Scientist: The target is a Roseibium phosphohistidine phosphatase: MLELMLLRHAKSDWNDASLKDTDRPLNSRGRSSARIMAAYLHSHSLHPDLILCSSAQRTRETLSRLTNVFQHDFDIVIRKELYDQHMNGSYTSFIRAEGGAAKRVMVLAHNPATEETASELFGTGDEALQTELQTKFPTAALAVFEFPIDTWKHLQPGTGTLTRFVKPRDLLAEPDAEGHD

The starting design is a 64-residue minibinder: MKVPKLSANTDVKARVTGPQLQEMRARIEAAARTPEELEALRLNLPAHLLKYMAEQGEITITEN

Here is the predicted structure of the unmutated complex.
């Protein structure tokens, strides 16, 4: 059983029109959301063994927030391709090529490719989570899938079990675990 | 401590250990003179670590 974590970068700043799109940083809300998601990963022991990260400024800044709380060993791959190809289909082929036998892979990248990857790989999951995923994949959102494979080169469409779909807004809206999962 | 930057044209592959992250966090906390500087350094922690590793000959950073 291998796990895939799909994380869309946090909210970016649009106020400096002189920047290339690749150079846009996170805005204040995005930096806060990334911190919330880092705490969520830590508290649930969702520590990736391999991180595939786009080279864009906003994905690297999101990554930085996560690494501030990480205490484990991991591999990191920063690739311009994850930025260049985000309008050209899903990341599934990239995951097959780069994932190897890593037990938990995070892809930290961009829409629409991130949400297309989630849609392509979805096989089953809680109906409420599926509905949320199909509605919107917002900035800083995390989808977690499990696959019955031992190497990422065997990754197939429609075979993923969606186990989590978490947005920063959800974590702020439920400040104590009085509710039921 | 100067805030290092990688470009959006960067490709890099590296193995990062928990102790390396801890050391880099400690260096950043010791070097920062203001809360604003600390925040800026923290936003670029992986870039700072990866550039340090490249300077030590441990990894290669490629610009495309």
């Amino acid at each position: 059983m291998l796990e895939l974590m799909l994380l869309r970068h946090a909210k970016s700043d649009w106020n400096d029109a002189s920047l290339k799109d690749t150079d846009r940083p996170l805005n204040s809300r995005g930096r806060s959301s990334a911190r919330i998601m880092a705490a969520y990963l830590h508290s649930h022991s969702l520590h990736p063994d391999l991180i595939l990260c786009s080279s864009a400024q906003r994905t690297r800044e999101t990554l930085s927030r996560l690494t501030n709380v990480f205490q484990h060993d991991f591999d990191i791959v920063i690739r311009k391709e994850l930025y260049d190809q985000h309008m050209n289909g899903s990341y599934t082929s990239f995951i097959r090529a780069e994932g190897g036998a890593a037990k938990r892979v995070m892809v930290l990248a961009h829409n629409p490719a991130t949400e297309e990857t989630a849609s392509e790989l979805f096989g089953t999951g809680d109906e409420a989570l599926q509905t949320e995923l199909q509605t919107k994949f917002p900035t800083a959102a995390l989808a977690v899938f499990e696959f019955p494979i031992d190497t990422w080169k065997h990754l197939q469409p429609g075979t993923g079990t969606l186990t989590r779909f978490v947005k920063p807004r959800d974590l702020l809206a439920e400040p104590d675990a009085e509710g039921h999962d | 401590m100067k805030v290092p930057k990688l470009s959006a044209n960067t490709d890099v592959k590296a193995r990062v250990t928990g102790p390396q992250l801890q050391e880099m966090r400690a260096r950043i906390e010791a070097a920062a003179r203001t809360p604003e500087e600390l925040e800026a350094l923290r936003l670029n922690l992986p870039a700072h670590l990866l550039k340090y590793m490249a300077e030590q000959g441990e990894i290669t950073i490629t610009e495309n």

Where does it sit?

Colleague: Binder residues 12 to 16 pair with the target strand spanning Phe74 to Ile78, while two binder helices lie near the target's Arg60 to Asn68. All structures and effects here come from comparing computer predictions, not from measurement. The reference is the best design so far, initially this one.

Scientist: Does the binder variant with p.Asp11Gln, p.Leu21Phe, p.Arg25Asn and p.Leu45Ile bind more tightly?

Colleague: No; predicted binding is far weaker. Gln11 loses the salt bridge to target Arg79 and the hydrogen bond to Lys80's backbone. Asn25, shorter than arginine, no longer bonds to the backbone of target Thr67 and Phe70. Either loss could contribute.

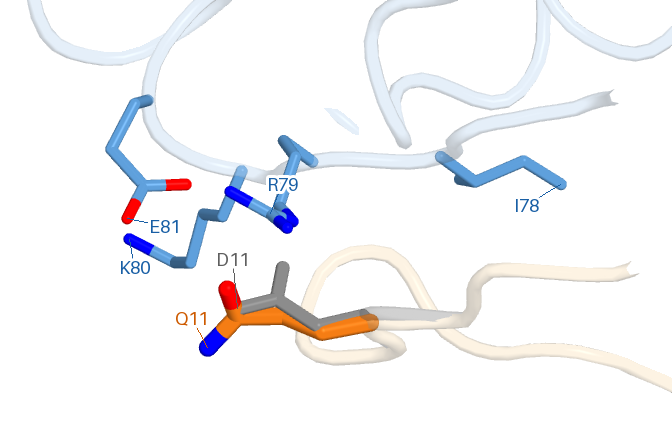
Binder p.Asp11Gln beside target Arg79 and Lys80, with the old side chain gray, the new orange and target residues blue. In every panel, a dashed line is a polar contact in that particular model; only those that persist from model to model count as bonds in the text.

Scientist: Do p.Val16Arg, p.Gly18His, p.Leu21Ser and p.Arg25Val together gain affinity?

Colleague: No, predicted affinity falls sharply, and the binder has no reliable placement. Val16 and Leu21 had packed against target Phe74, so making them polar plausibly spoils a hydrophobic patch.

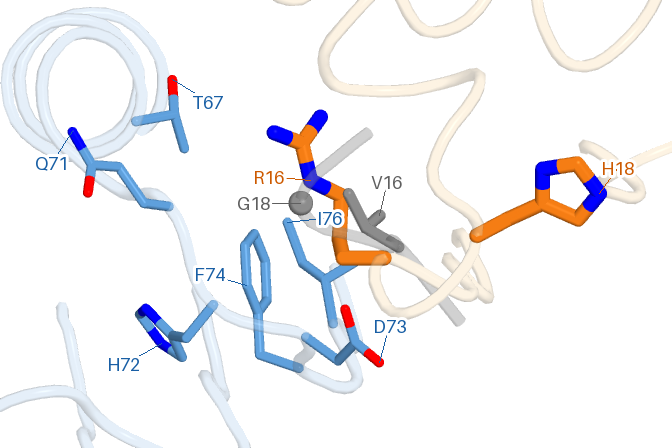
Binder p.Val16Arg and p.Gly18His, overlaid on the reference pose, near target Asp73 and Phe74.

Scientist: Do p.Ala8Asp and p.Gly18Asp weaken the interaction?

Colleague: Yes, greatly, in the prediction. Asp8 gains a salt bridge to target Lys20 but sits near Asp23, which may repel it. Binder Val12, Arg15 and Leu21 also lose packing against the target strand.

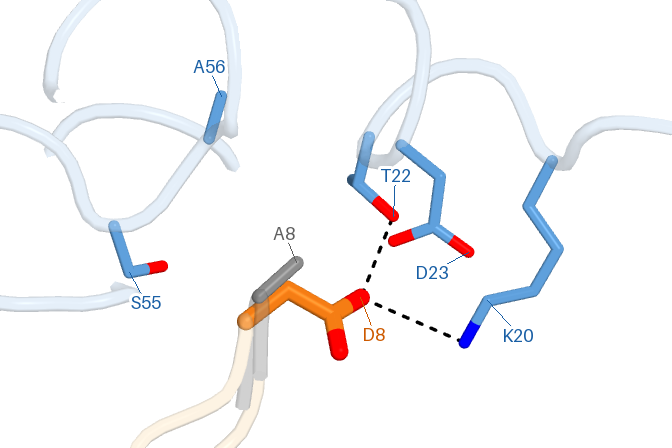
Binder p.Ala8Asp among target Lys20, Thr22 and Asp23.

Scientist: How do p.Val12Ile and p.Glu39Lys alter the interaction?

Colleague: It is predicted to be greatly diminished. Ile12 keeps valine's contacts with target Ile78, but Lys39 forfeits salt bridges to target Arg35 and Arg65. Reversing the charge beside arginines is the likelier cause.

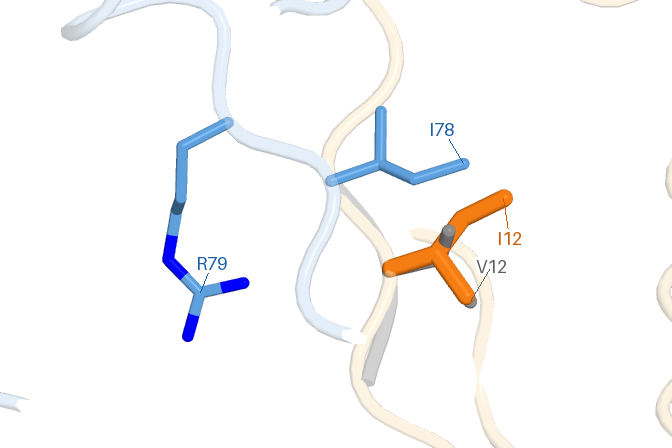
Binder p.Val12Ile beside target Ile78 and Arg79.

Scientist: Rank p.Asp11Ser with p.Gly18Gln against the reference.

Colleague: The variant is predicted to be stronger and becomes the reference. Ser11 keeps only a hydrogen bond to target Arg79. Gln18, in the first helix, adds packing on target Gln71 and His72 and bonds to His72's backbone, perhaps outweighing the lost salt bridge.

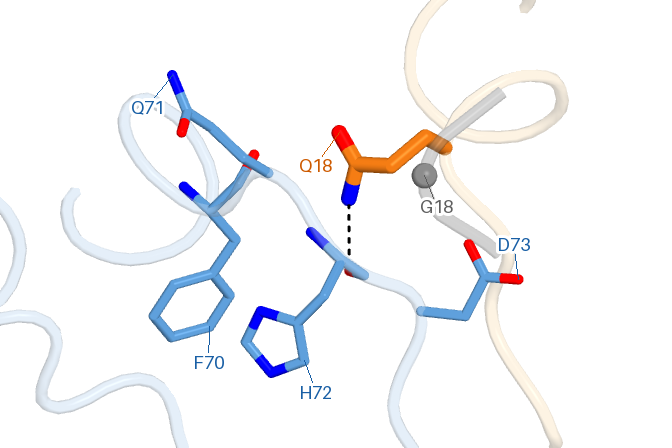
Binder p.Gly18Gln near target Gln71, His72 and Asp73.

Scientist: Would you keep or drop p.Ala14Val, p.Arg15Leu, p.Gln18Glu and p.Glu39Lys?

Colleague: Drop them; predicted binding suffers badly, and no dependable pose emerges. Leu15 cannot replace arginine's salt bridge to target Asp75, and position 39 again turns positive, though the blame can't be apportioned.

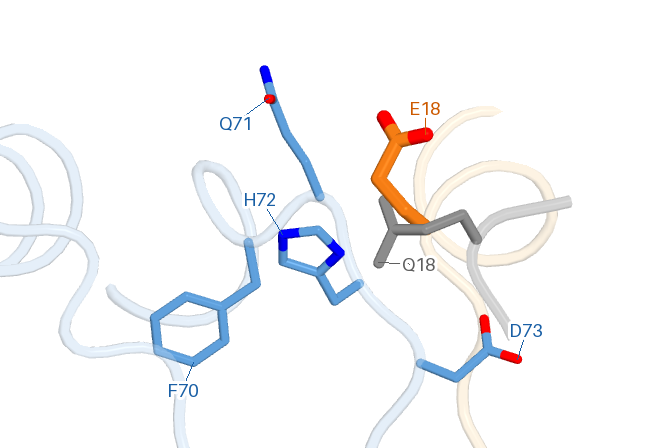
Binder p.Gln18Glu with target residues Phe70 to Asp73.

Scientist: With p.Lys5Phe, p.Asn9Leu, p.Ser11Ala and p.Glu39Asp, is binding tighter?

Colleague: No; it is expected to be weaker. Leu9 shifts from target Lys80 to Ile78, Ala11 loses the bond to Arg79, and binder Ala8 leaves Thr22 and Ser55. Asp39 misses target Arg65, suggesting that reach matters as well as charge.

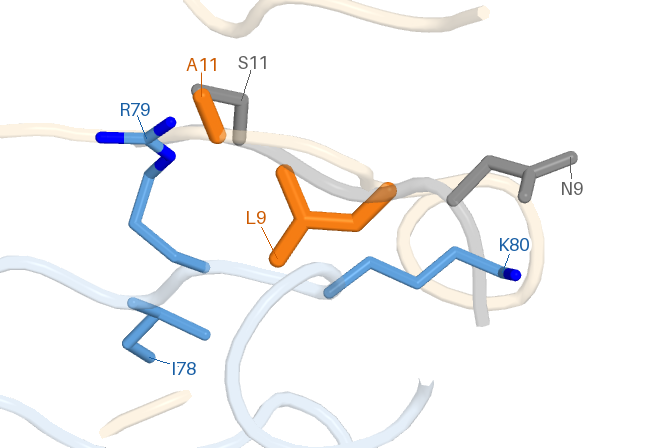
Binder p.Asn9Leu and p.Ser11Ala near target Ile78, Arg79 and Lys80.

Scientist: Is combining p.Ser11Asp, p.Gln18Phe and p.Leu43Ser a gain in affinity?

Colleague: No, computed affinity is about the same, so the reference stays. Asp11 restores the salt bridge to target Arg79. Phe18 trades the His72 hydrogen bond for packing on target Phe70, and Ser43 trades packing on target Arg31 for a bond to Arg65. These exchanges may cancel.

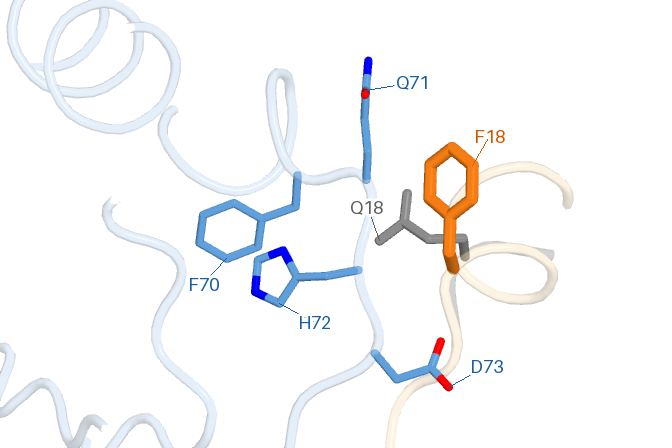
Binder p.Gln18Phe beside target Phe70, Gln71 and His72.

Scientist: Do p.Thr10Val, p.Ser11Asp, p.Gln18Phe and p.Leu43Asp weaken the interaction?

Colleague: No, the modelled interaction is essentially unaffected, and the reference stands. Positions 11 and 18 behave as just described, and Val10, like threonine, only grazes the target. Asp43 gives up leucine's packing and pairs with target Arg65, but lies near the like-charged Glu61.

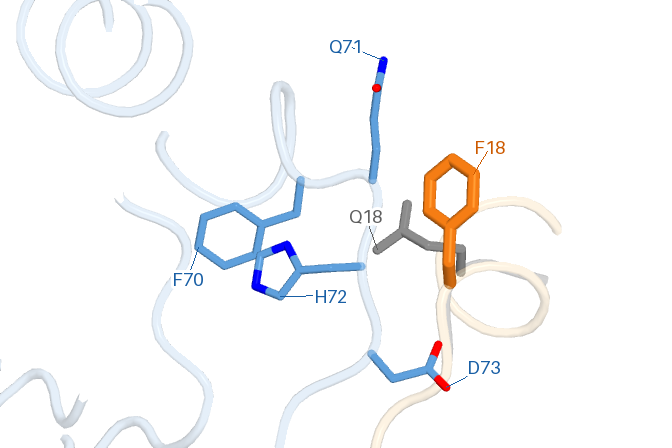
Binder p.Gln18Phe with target residues Phe70 to Asp73.

Scientist: What do p.Ser11Asp, p.Lys13Glu and p.Pro46Ile do to the interaction?

Colleague: It is predicted to be enhanced, making this the reference. Asp11 regains the bond to target Lys80's backbone, and Glu13, on the binder strand, forms a salt bridge with Arg79 despite nearby Glu98. In the second helix, Ile46 adds packing on target Thr67 and a backbone hydrogen bond to Ser64; unlike proline, it has an amide hydrogen to donate. Earlier variants with Asp11 only tied, which points toward the other two mutations.

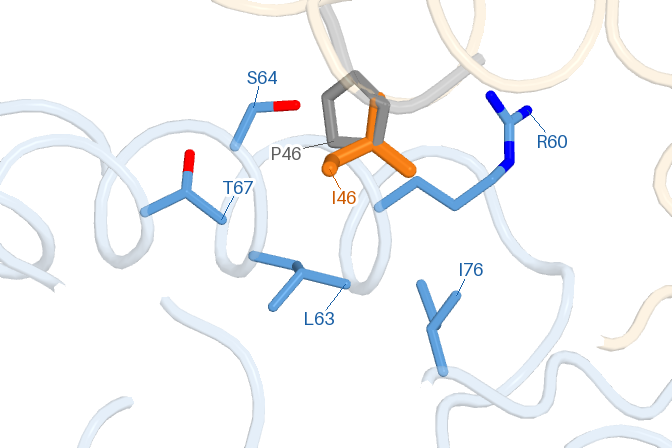
Binder p.Pro46Ile near target Leu63, Ser64 and Thr67.

Scientist: Which binds more strongly, the reference or p.Thr10Val with p.Ala47Asp?

Colleague: Neither; they look equivalent in the prediction, so the reference remains. Position 10 stays peripheral. Asp47 adds a salt bridge to target Arg60, but binder Val12 loses its packing on Ile78, possibly offsetting that.

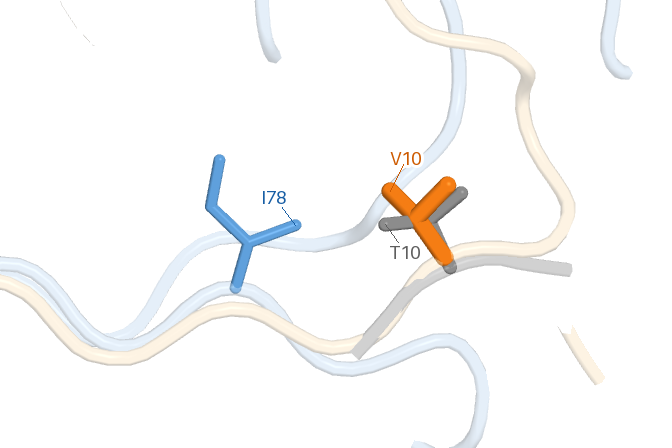
Binder p.Thr10Val near target Ile78.

Scientist: Keep or drop p.Ala8Arg, p.Asp11Glu, p.Val12Ala and p.Ile46Met?

Colleague: Drop them; predicted binding suffers. Arg8 puts a positive charge near target Lys20, and Ala12 keeps the strand pairing but no longer packs on Ile78. Glu11 and Met46 retain most earlier contacts, so they seem less likely causes.

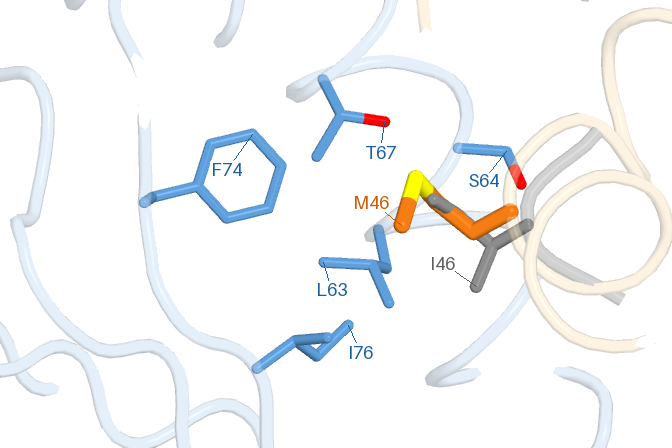
Binder p.Ile46Met among target Leu63, Thr67 and Phe74.

Scientist: Does the variant with p.Asn9Arg, p.Arg15Trp and p.Leu43Ala bind more tightly?

Colleague: No; computed binding is much weaker. Arg9 leaves target Lys80, perhaps repelled, and Trp15 loses the salt bridge to Asp75. Ala43 gives up packing on target Arg31, Glu61 and Arg65, although earlier variants lost that leucine without a net cost.

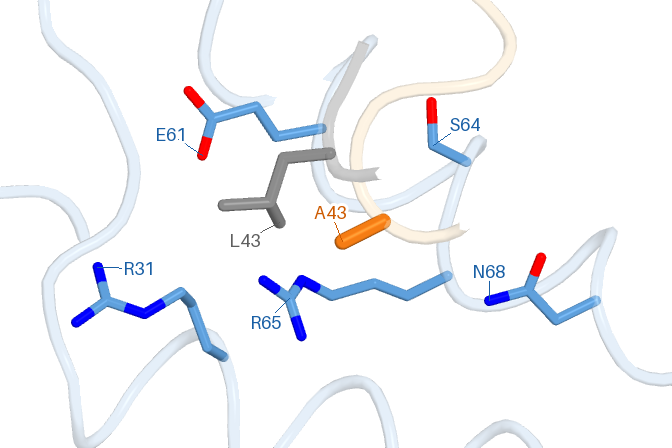
Binder p.Leu43Ala near target Arg31, Glu61 and Arg65.

Scientist: Do p.Pro4Glu, p.Asn9Asp, p.Gln18Gly and p.Arg42Met raise affinity?

Colleague: Yes, predicted affinity improves, and this becomes the reference. Asp9 adds a salt bridge to target Lys80, a plausible contributor, and binder Arg25 gains contacts with Asn68. Glu4 has no lasting contact and Met42 only brushes the target. Gly18 sheds glutamine's contacts, so those appear dispensable here.

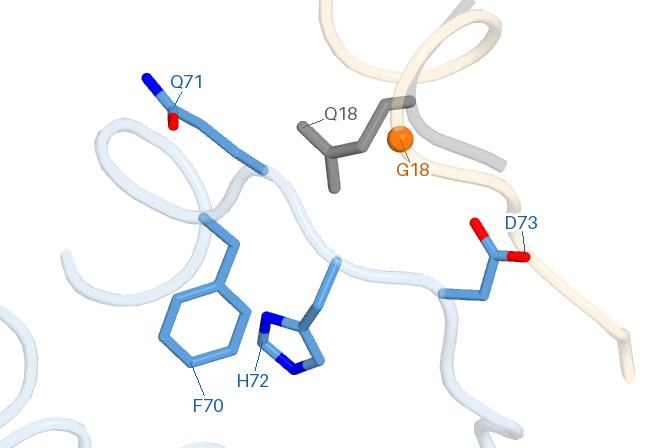
Binder p.Gln18Gly beside target Gln71, His72 and Asp73.

Scientist: Do p.Val16Tyr and p.Asn44Leu weaken the interaction?

Colleague: Yes, severely in the prediction, leaving the binder's position uncertain. Tyrosine may be too bulky where valine met target Phe74, and Leu44 cannot make asparagine's hydrogen bond to target Gln57. Neither mutation is seen alone.

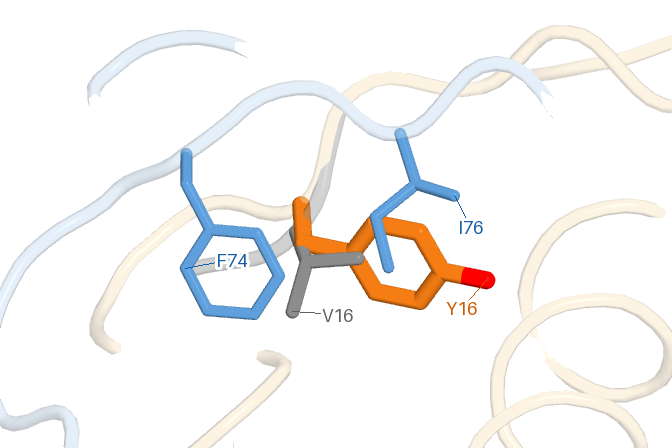
Binder p.Val16Tyr beside target Phe74 and Ile76.

Scientist: Which design is best overall?

Colleague: The current reference, which has a confidently modelled interface and is predicted to bind far better than the start. Its net mutations are p.Pro4Glu, p.Asn9Asp, p.Lys13Glu, p.Arg42Met and p.Pro46Ile: MKVEKLSADTDVEARVTGPQLQEMRARIEAAARTPEELEALMLNLIAHLLKYMAEQGEITITEN

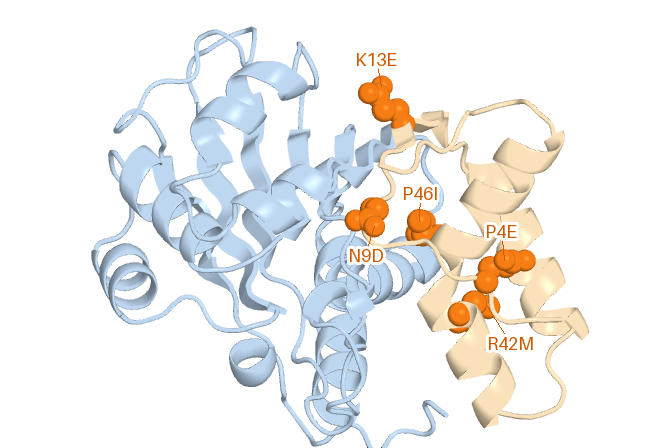
The final complex, with the target pale blue, the binder pale orange and side chains differing from the start as orange spheres.

Scientist: What does this target want from a binder?

Colleague: The predictions favor backbone pairing from binder positions 12, 14 and 16 to target Ile78, Ile76 and Phe74, with modest hydrophobic side chains at 12, 16 and 21. They favor acids at 9 and 13 facing target Lys80 and Arg79, a hydrogen-bonding residue at 11, and glutamate at 39 reaching Arg65. Binder Arg15 pairs with target Asp75, Arg25 bonds to the backbone around Thr67, Asn44 meets Gln57, and Ile46 packs on Leu63 and Thr67. Positions 10, 18 and 43 seem more flexible.

They argue against a charge at 8, a positive charge at 9 or 39, large residues at 16, and losing either arginine at 15 or 25. Because the mutations always come in groups, each single-position preference remains an inference.